The target is calmodulin from Hexamita inflata.

Target sequence: MGCSPSKVKPVISTAEIDLTQKDIDEMFKQLDVNGDTSISAAEVHSLVTSFGVTVNLKTIQILIYCADKSGDGTIQKKEMKHLVELILNIEKMQEEFSKAVDSDNENDVKIEEFEHMKNKLGWDIEVPKKNLNRIEFQELIMKYIQD

Starting nanobody, numbered sequentially like the target: DVQLVESGGGLVQAGGSLRVSCAASGRPLFINTMGWFRQAPGKEREFVAAIRLGSGSTYYADSVKGRFTISRDSAKNTVYLQMNSLKPEDTAVYYCAARNIPRKKNPGLPEYYQYWGQGTQVTVSS

Backbone model:
Amino acid sequence: MGCSPSKVKPVISTAEIDLTQKDIDEMFKQLDVNGDTSISAAEVHSLVTSFGVTVNLKTIQILIYCADKSGDGTIQKKEMKHLVELILNIEKMQEEFSKAVDSDNENDVKIEEFEHMKNKLGWDIEVPKKNLNRIEFQELIMKYIQD
Amino acid sequence: DVQLVESGGGLVQAGGSLRVSCAASGRPLFINTMGWFRQAPGKEREFVAAIRLGSGSTYYADSVKGRFTISRDSAKNTVYLQMNSLKPEDTAVYYCAARNIPRKKNPGLPEYYQYWGQGTQVTVSS
Repeated sequence: MGCSPSKVKPVISTAEIDLTQKDIDEMFKQLDVNGDTSISAAEVHSLVTSFGVTVNLKTIQILIYCADKSGDGTIQKKEMKHLVELILNIEKMQEEFSKAVDSDNENDVKIEEFEHMKNKLGWDIEVPKKNLNRIEFQELIMKYIQD
Repeated sequence: DVQLVESGGGLVQAGGSLRVSCAASGRPLFINTMGWFRQAPGKEREFVAAIRLGSGSTYYADSVKGRFTISRDSAKNTVYLQMNSLKPEDTAVYYCAARNIPRKKNPGLPEYYQYWGQGTQVTVSS
């Protein structure tokens, strides 16, 4: 249902993920500073930022929505693996954005570059009617992932 | 941010051994990979060894394989490089490097690493 990427296939493959249960345990230990066995939206933002991903509040809310099986607005340890995998997918999508804009030394991806990128990545989404900056690109993709 | 502190460098005779260490501190959420690079005067920085902290997998440059061993302290973010059968060609500043993104990339490339130490001098006399 929610967070089904039928139209936006993940760009990161399982073979690219370097994540063990020991890594998950350590991440959770560092994030759960008050020891209450859950992490908040602020701590999710810290994790995202540590991976070099710039996000807005809307993206953080979608990430929590997608990973939070209990529905209480926080992330439990058992949900951490899925959360990290979602974040790594976004990190790689930002890498793809950067490749697209670097080819012509601009900060925005042009409509034609977006169409090329979506076809290369196998995304079944509408081509936007304007150039997109990095945040607009992220918001567009997260909207499809949320659906 | 992550701070990396190397120690254990020094002067040693050819054929000797030396152990350098690197401790990570500060506020990383975790560290996925730690590695060692070295740079001799007038040369480019070259890969020496790396270890993935989760799996324990190790990687070595051909020039040090069989002579150097990278290992970790499982209780902390500290790695060691045991350097045996040292040669004058091993003389360099040795840099510790770290990455906290759990996505596979070639650990032998300097651009793979986000954090770098200040380096420790290793000098091997003939």

All structures and outcomes here are computed predictions, and none has been confirmed by experiment.

## Mutant 1

Problem: What happens when the nanobody takes L29Q in CDR1, with N100E and I101P in CDR3?

Solution: Predicted affinity is far lower, and no reliable pose emerges. In the parent, L29 lies against target L31, L47 and S50, N100 hydrogen-bonds to the target S50 backbone, and I101 meets target F51. Losing hydrophobic contact may matter, but no replacement can be blamed individually.

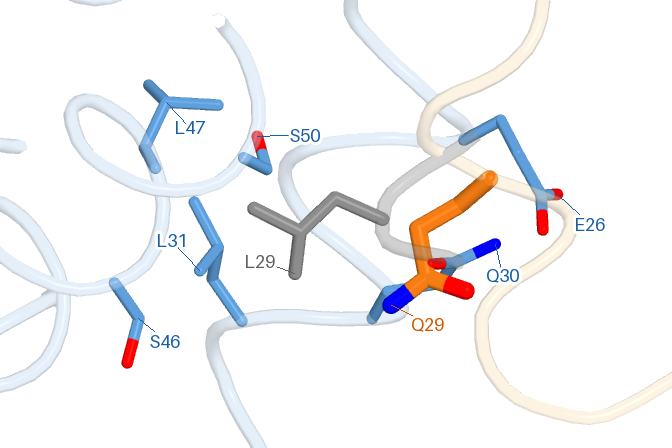
L29Q near target L31, L47 and S50, with the old side chain gray, the new one orange and target residues blue. Here and below, any dashes link polar atoms that lie close in one sampled model; the text counts only contacts that most of the models share.

## Mutant 2

Problem: What does I101L do alone?

Solution: The prediction is about level. Leucine keeps the contact with target F51 and also reaches L88 and E91, suggesting that either aliphatic shape fits. The parent keeps isoleucine.

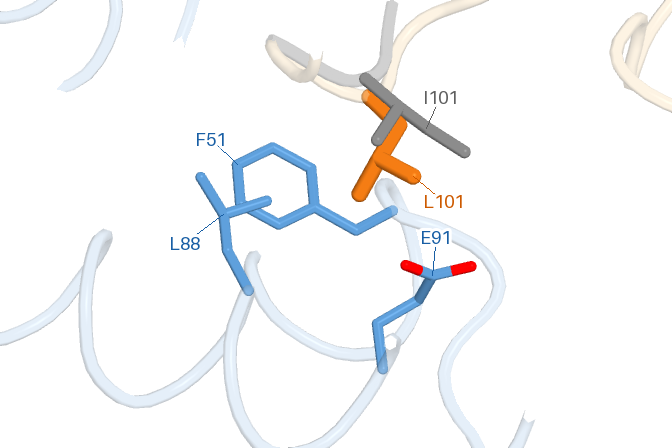
I101L beside target F51, L88 and E91.

## Mutant 3

Problem: How does F30Y, which adds a hydroxyl in CDR1, fare?

Solution: It comes out ahead in the prediction and becomes the parent. Phenylalanine touched target D23 and M27, whereas tyrosine rests on M27, L47 and F51, a hydrophobic patch that plausibly suits its ring. Binder I31 and R52 gain hydrogen bonds to target Q30 and D18 respectively, while N32 loses its bond to D18.

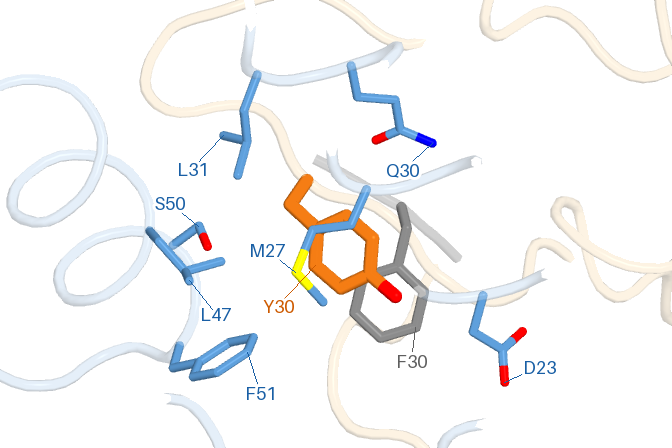
F30Y among target D23, M27, L47 and F51.

## Mutant 4

Problem: What follows from P28L, Y30F and K104L together?

Solution: The mutant falls far behind in the prediction, without a dependable pose. The parent's P28 touches target S46, T49 and S50, and its K104 bonds to the target A15 backbone. Reversing the helpful Y30 replacement probably contributes, though the effects cannot be separated.

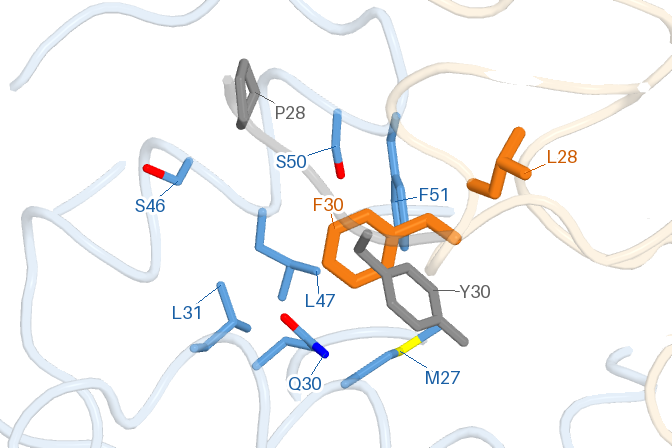
Y30F and P28L near target M27, S46, L47 and F51.

## Mutant 5

Problem: How do L29N, G54A in CDR2 and R103Y combine?

Solution: Predicted affinity is lower. Binder R103 had a salt bridge to target E91 and contact with I12, while tyrosine only grazes E16, I17 and D18. Binder A54 settles against target K22, D23 and E26, and position 29 stays marginal. The lost charge pair is a plausible but unisolated cause.

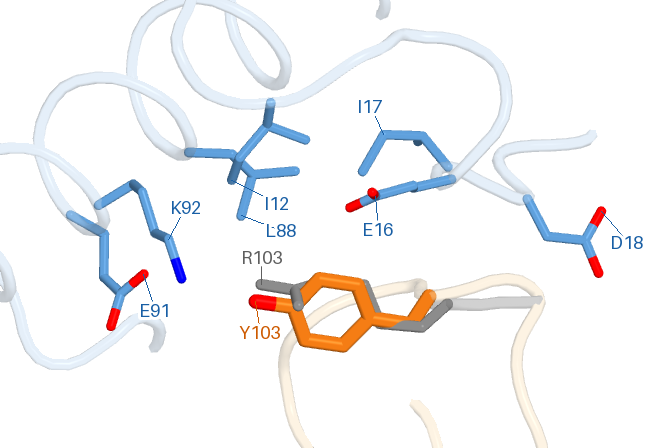
R103Y near target I12, E16 and E91.

## Mutant 6

Problem: What is the effect of Y30R?

Solution: Predicted affinity drops sharply, and the complex cannot be placed with confidence. Arginine probably makes a poor substitute for a ring against nonpolar target M27, L47 and F51.

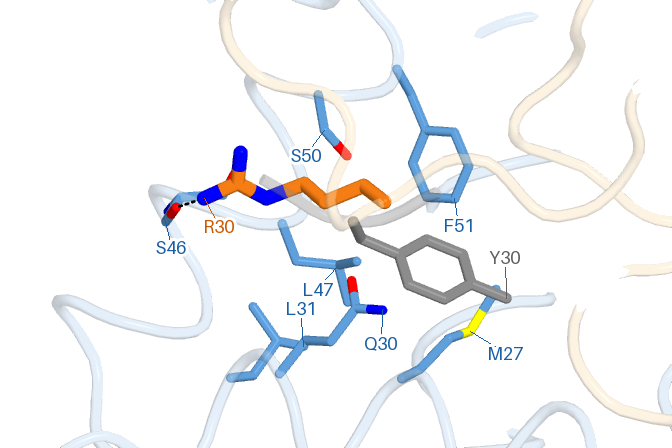
Y30R near target M27, L47 and F51.

## Mutant 7

Problem: Where does L29H leave the design?

Solution: Predicted affinity is higher, so H29 is carried forward. Leucine had only been brushing target Q30 and L31. Histidine lies against target S50, which also gains a backbone hydrogen bond from binder Y30 and contact with N100. A partly polar ring may suit this serine.

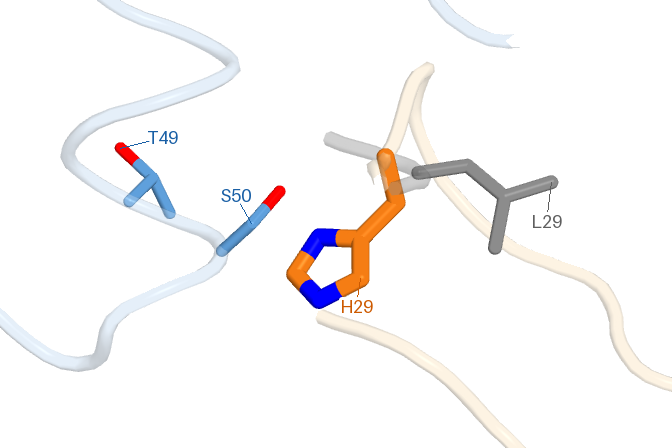
L29H beside target T49 and S50.

## Mutant 8

Problem: What does a negative charge in CDR2, G54D, do?

Solution: It comes out far behind in the prediction, with no trustworthy pose. The parent's glycine skims target K22, D23 and E26, and the two acids could repel aspartate.

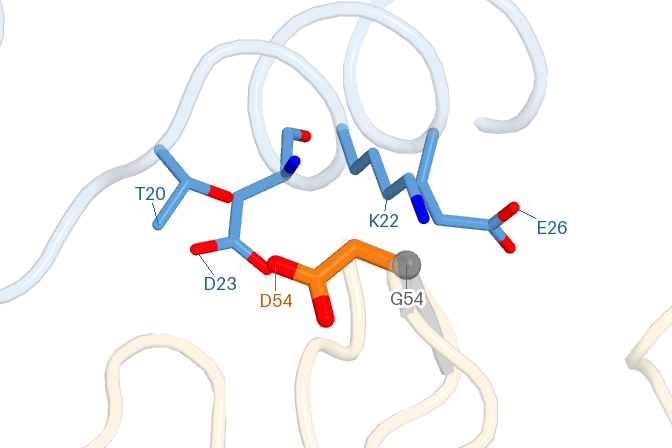
G54D near target K22, D23 and E26.

## Mutant 9

Problem: And the opposite charge, G54R?

Solution: Predicted affinity is again far lower, and the pose unresolved. Acid repulsion cannot explain both mutants. With target K22 beside D23 and E26, this mixed surface may accept neither charge.

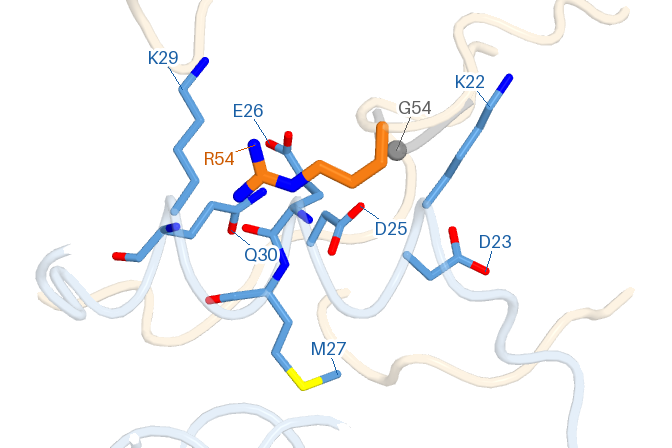
G54R near target K22, D23, E26 and K29.

## Mutant 10

Problem: What comes of P28F, N100S and K104I?

Solution: This mutant comes out ahead in the prediction and is the new parent. Binder F28 rests on target S46, which proline hardly reached. S100 stays against target S50 without asparagine's hydrogen bond. I104 gives up lysine's bond to target A15 but keeps the backbone pairing with E16 and lies along E16, I17 and D18. Closer packing may help, though the credit is shared.

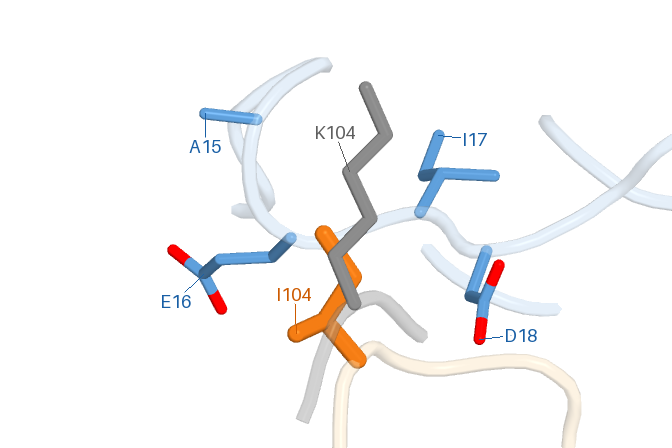
K104I along target A15, E16, I17 and D18.

## Mutant 11

Problem: How does the design respond to Y30G, S100R and I104L?

Solution: Predicted affinity is far lower, and no convincing pose remains. Glycine removes the ring that covered target M27, Q30, L31, L47 and F51. Arginine might also crowd target S50, and leucine alters the side chain beside I17, so the cause is uncertain.

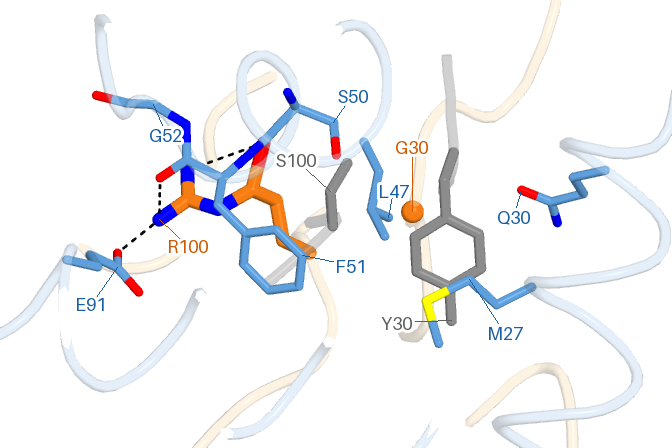
Y30G and S100R near target M27, L47, S50 and F51.

## Mutant 12

Problem: What about an aromatic ring in CDR2, G54Y?

Solution: Predicted affinity is essentially unchanged, and glycine stays. Tyrosine lies against target K22, D23 and E26, so bulk alone seems not to explain the charged mutants. Meanwhile binder Y30 loses target L31, L47 and F51 as F28 picks up Q30, L31 and L47, perhaps an even trade.

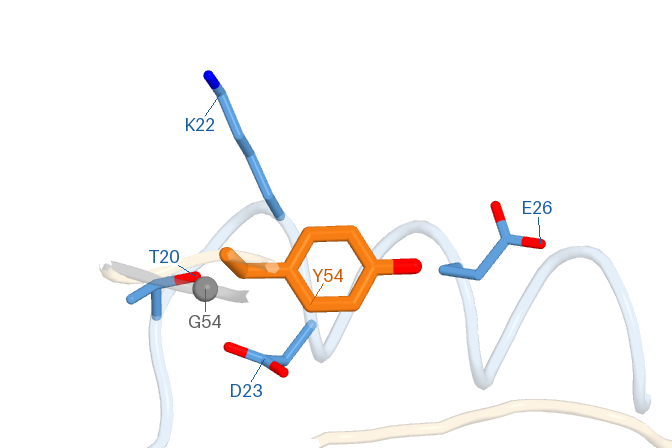
G54Y beside target K22, D23 and E26.

## Mutant 13

Problem: What do F28L, Y30R and I101D do together?

Solution: They land far behind in the prediction, lacking a reliable pose. Binder F28 touched target S46, but the likelier trouble is placing charges where Y30 and I101 both met target F51. Y30R was already costly alone, and aspartate could be repelled by target E91.

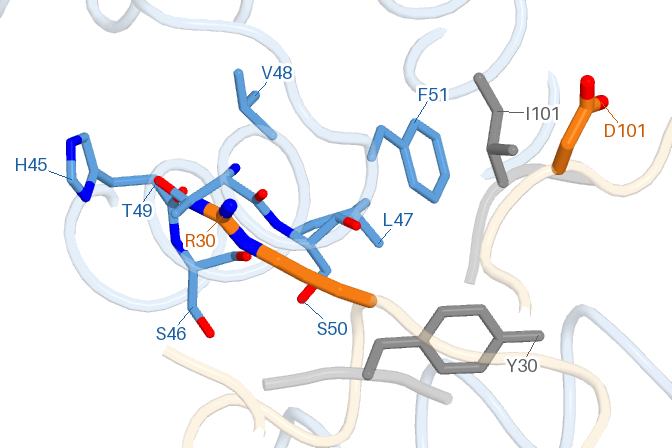
Y30R and I101D near target L47, S50 and F51.

## Mutant 14

Problem: What does shortening a CDR3 side chain, Q114N, change?

Solution: Predicted affinity is lower. Glutamine hydrogen-bonds to the backbone of target S50, which asparagine, one carbon shorter, scarcely reaches. Binder Y30 also leaves target L31, L47 and F51 for D23, so the cost may extend beyond that bond.

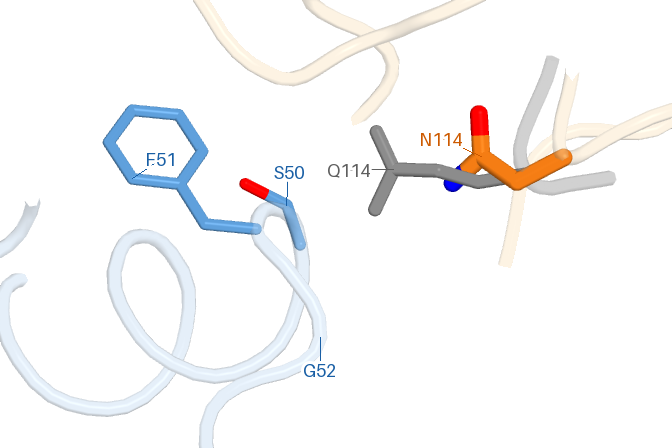
Q114N beside target S50, F51 and G52.

## Mutant 15

Problem: How do F28L, Y30F and P102L fare?

Solution: The mutant trails far behind in the prediction, with no credible pose. Binder P102 pairs its backbone with target D18 and nestles against L19, F51 and L88. Losing its rigidity could unsettle CDR3, though the CDR1 replacements confound that reading.

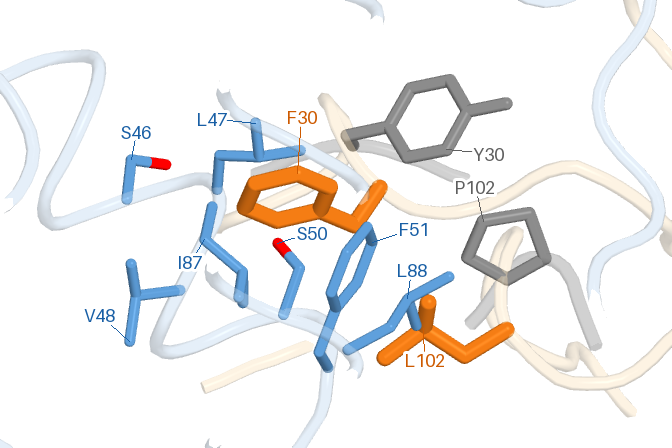
P102L and Y30F near target L47, F51 and L88.

## Mutant 16

Problem: What happens on restoring asparagine with S100N?

Solution: Predicted affinity is far lower. Both residues touch target S50, but elsewhere binder I101 loses contact with target L88, R103 packs less against E91, and I104 less against E16. Serine's small size may let this version of the loop seat better, although earlier parents accommodated asparagine.

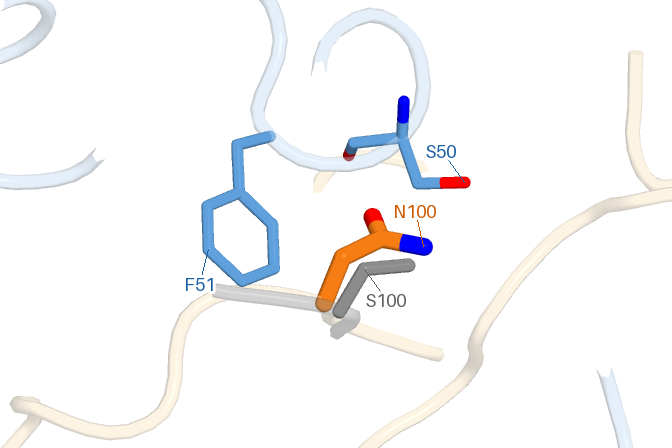
S100N beside target S50 and F51.

## Mutant 17

Problem: What results from I31G, R103P and Y115N?

Solution: It comes out far behind in the prediction, with the pose undetermined. Proline cannot form R103's salt bridges to target E16, E91 and E95. Binder I31's backbone bond to target Q30 and Y115's bond to the S50 backbone may suffer too.

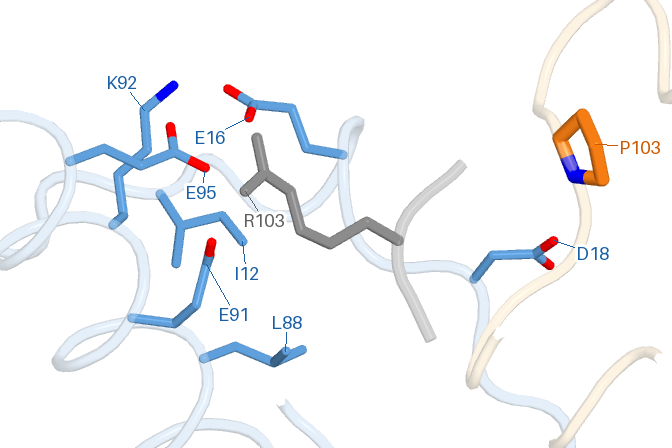
R103P near target E16, E91 and E95.

## Mutant 18

Problem: What is the outcome of F28T, Y30N and G54V?

Solution: Predicted affinity is far lower, and no pose is dependable. Small polar residues replace the rings facing target S46 and the M27, L47 and F51 patch, probably leaving it poorly covered. Valine's effect near target D23 is unknown.

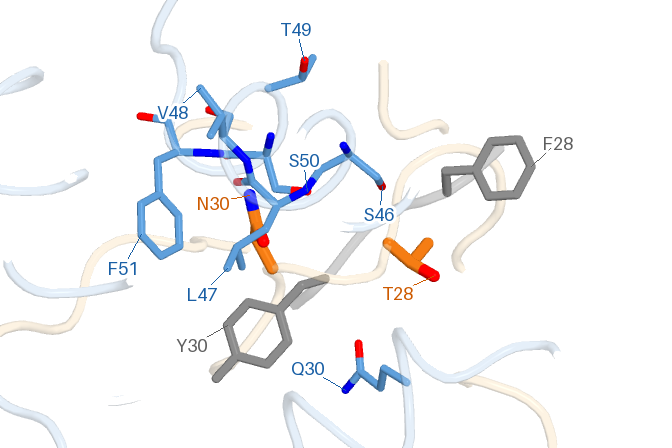
Y30N and F28T near target S46, L47 and F51.

## What the target favors

The best design is mutant 10, carrying P28F, L29H, F30Y, N100S and K104I. Its predicted affinity is far higher than the starting nanobody's, with moderate confidence in the modelled interface.

Final sequence: DVQLVESGGGLVQAGGSLRVSCAASGRFHYINTMGWFRQAPGKEREFVAAIRLGSGSTYYADSVKGRFTISRDSAKNTVYLQMNSLKPEDTAVYYCAARSIPRIKNPGLPEYYQYWGQGTQVTVSS

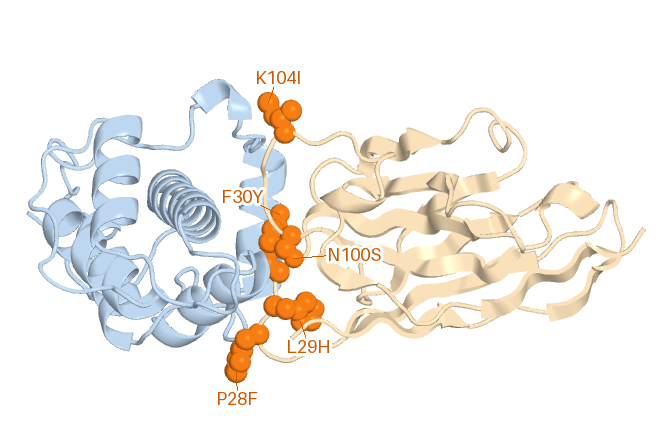
The final complex, with the target pale blue, the binder pale orange and side chains that differ from the start as orange spheres.

The predictions favor covering the target's hydrophobic surface: tyrosine at binder position 30 against M27, L31, L47 and F51, and an aliphatic residue at 101 with proline at 102 against F51 and L88. Around target S50, they favor histidine at 29, a small serine at 100, and Q114 and Y115 as hydrogen-bond partners. F28 and I104 belong to the best design but were never tested alone.

At the acidic edges, the modelled interface pairs binder R103 with target E16, E91 and E95, R52 with D18 and D23, and framework R72 with E26. The predictions disfavor arginine at 30, either charge at 54, a shorter amide at 114 and a return to asparagine at 100. Combinations that remove Y30 or R103 also consistently fall behind in the prediction.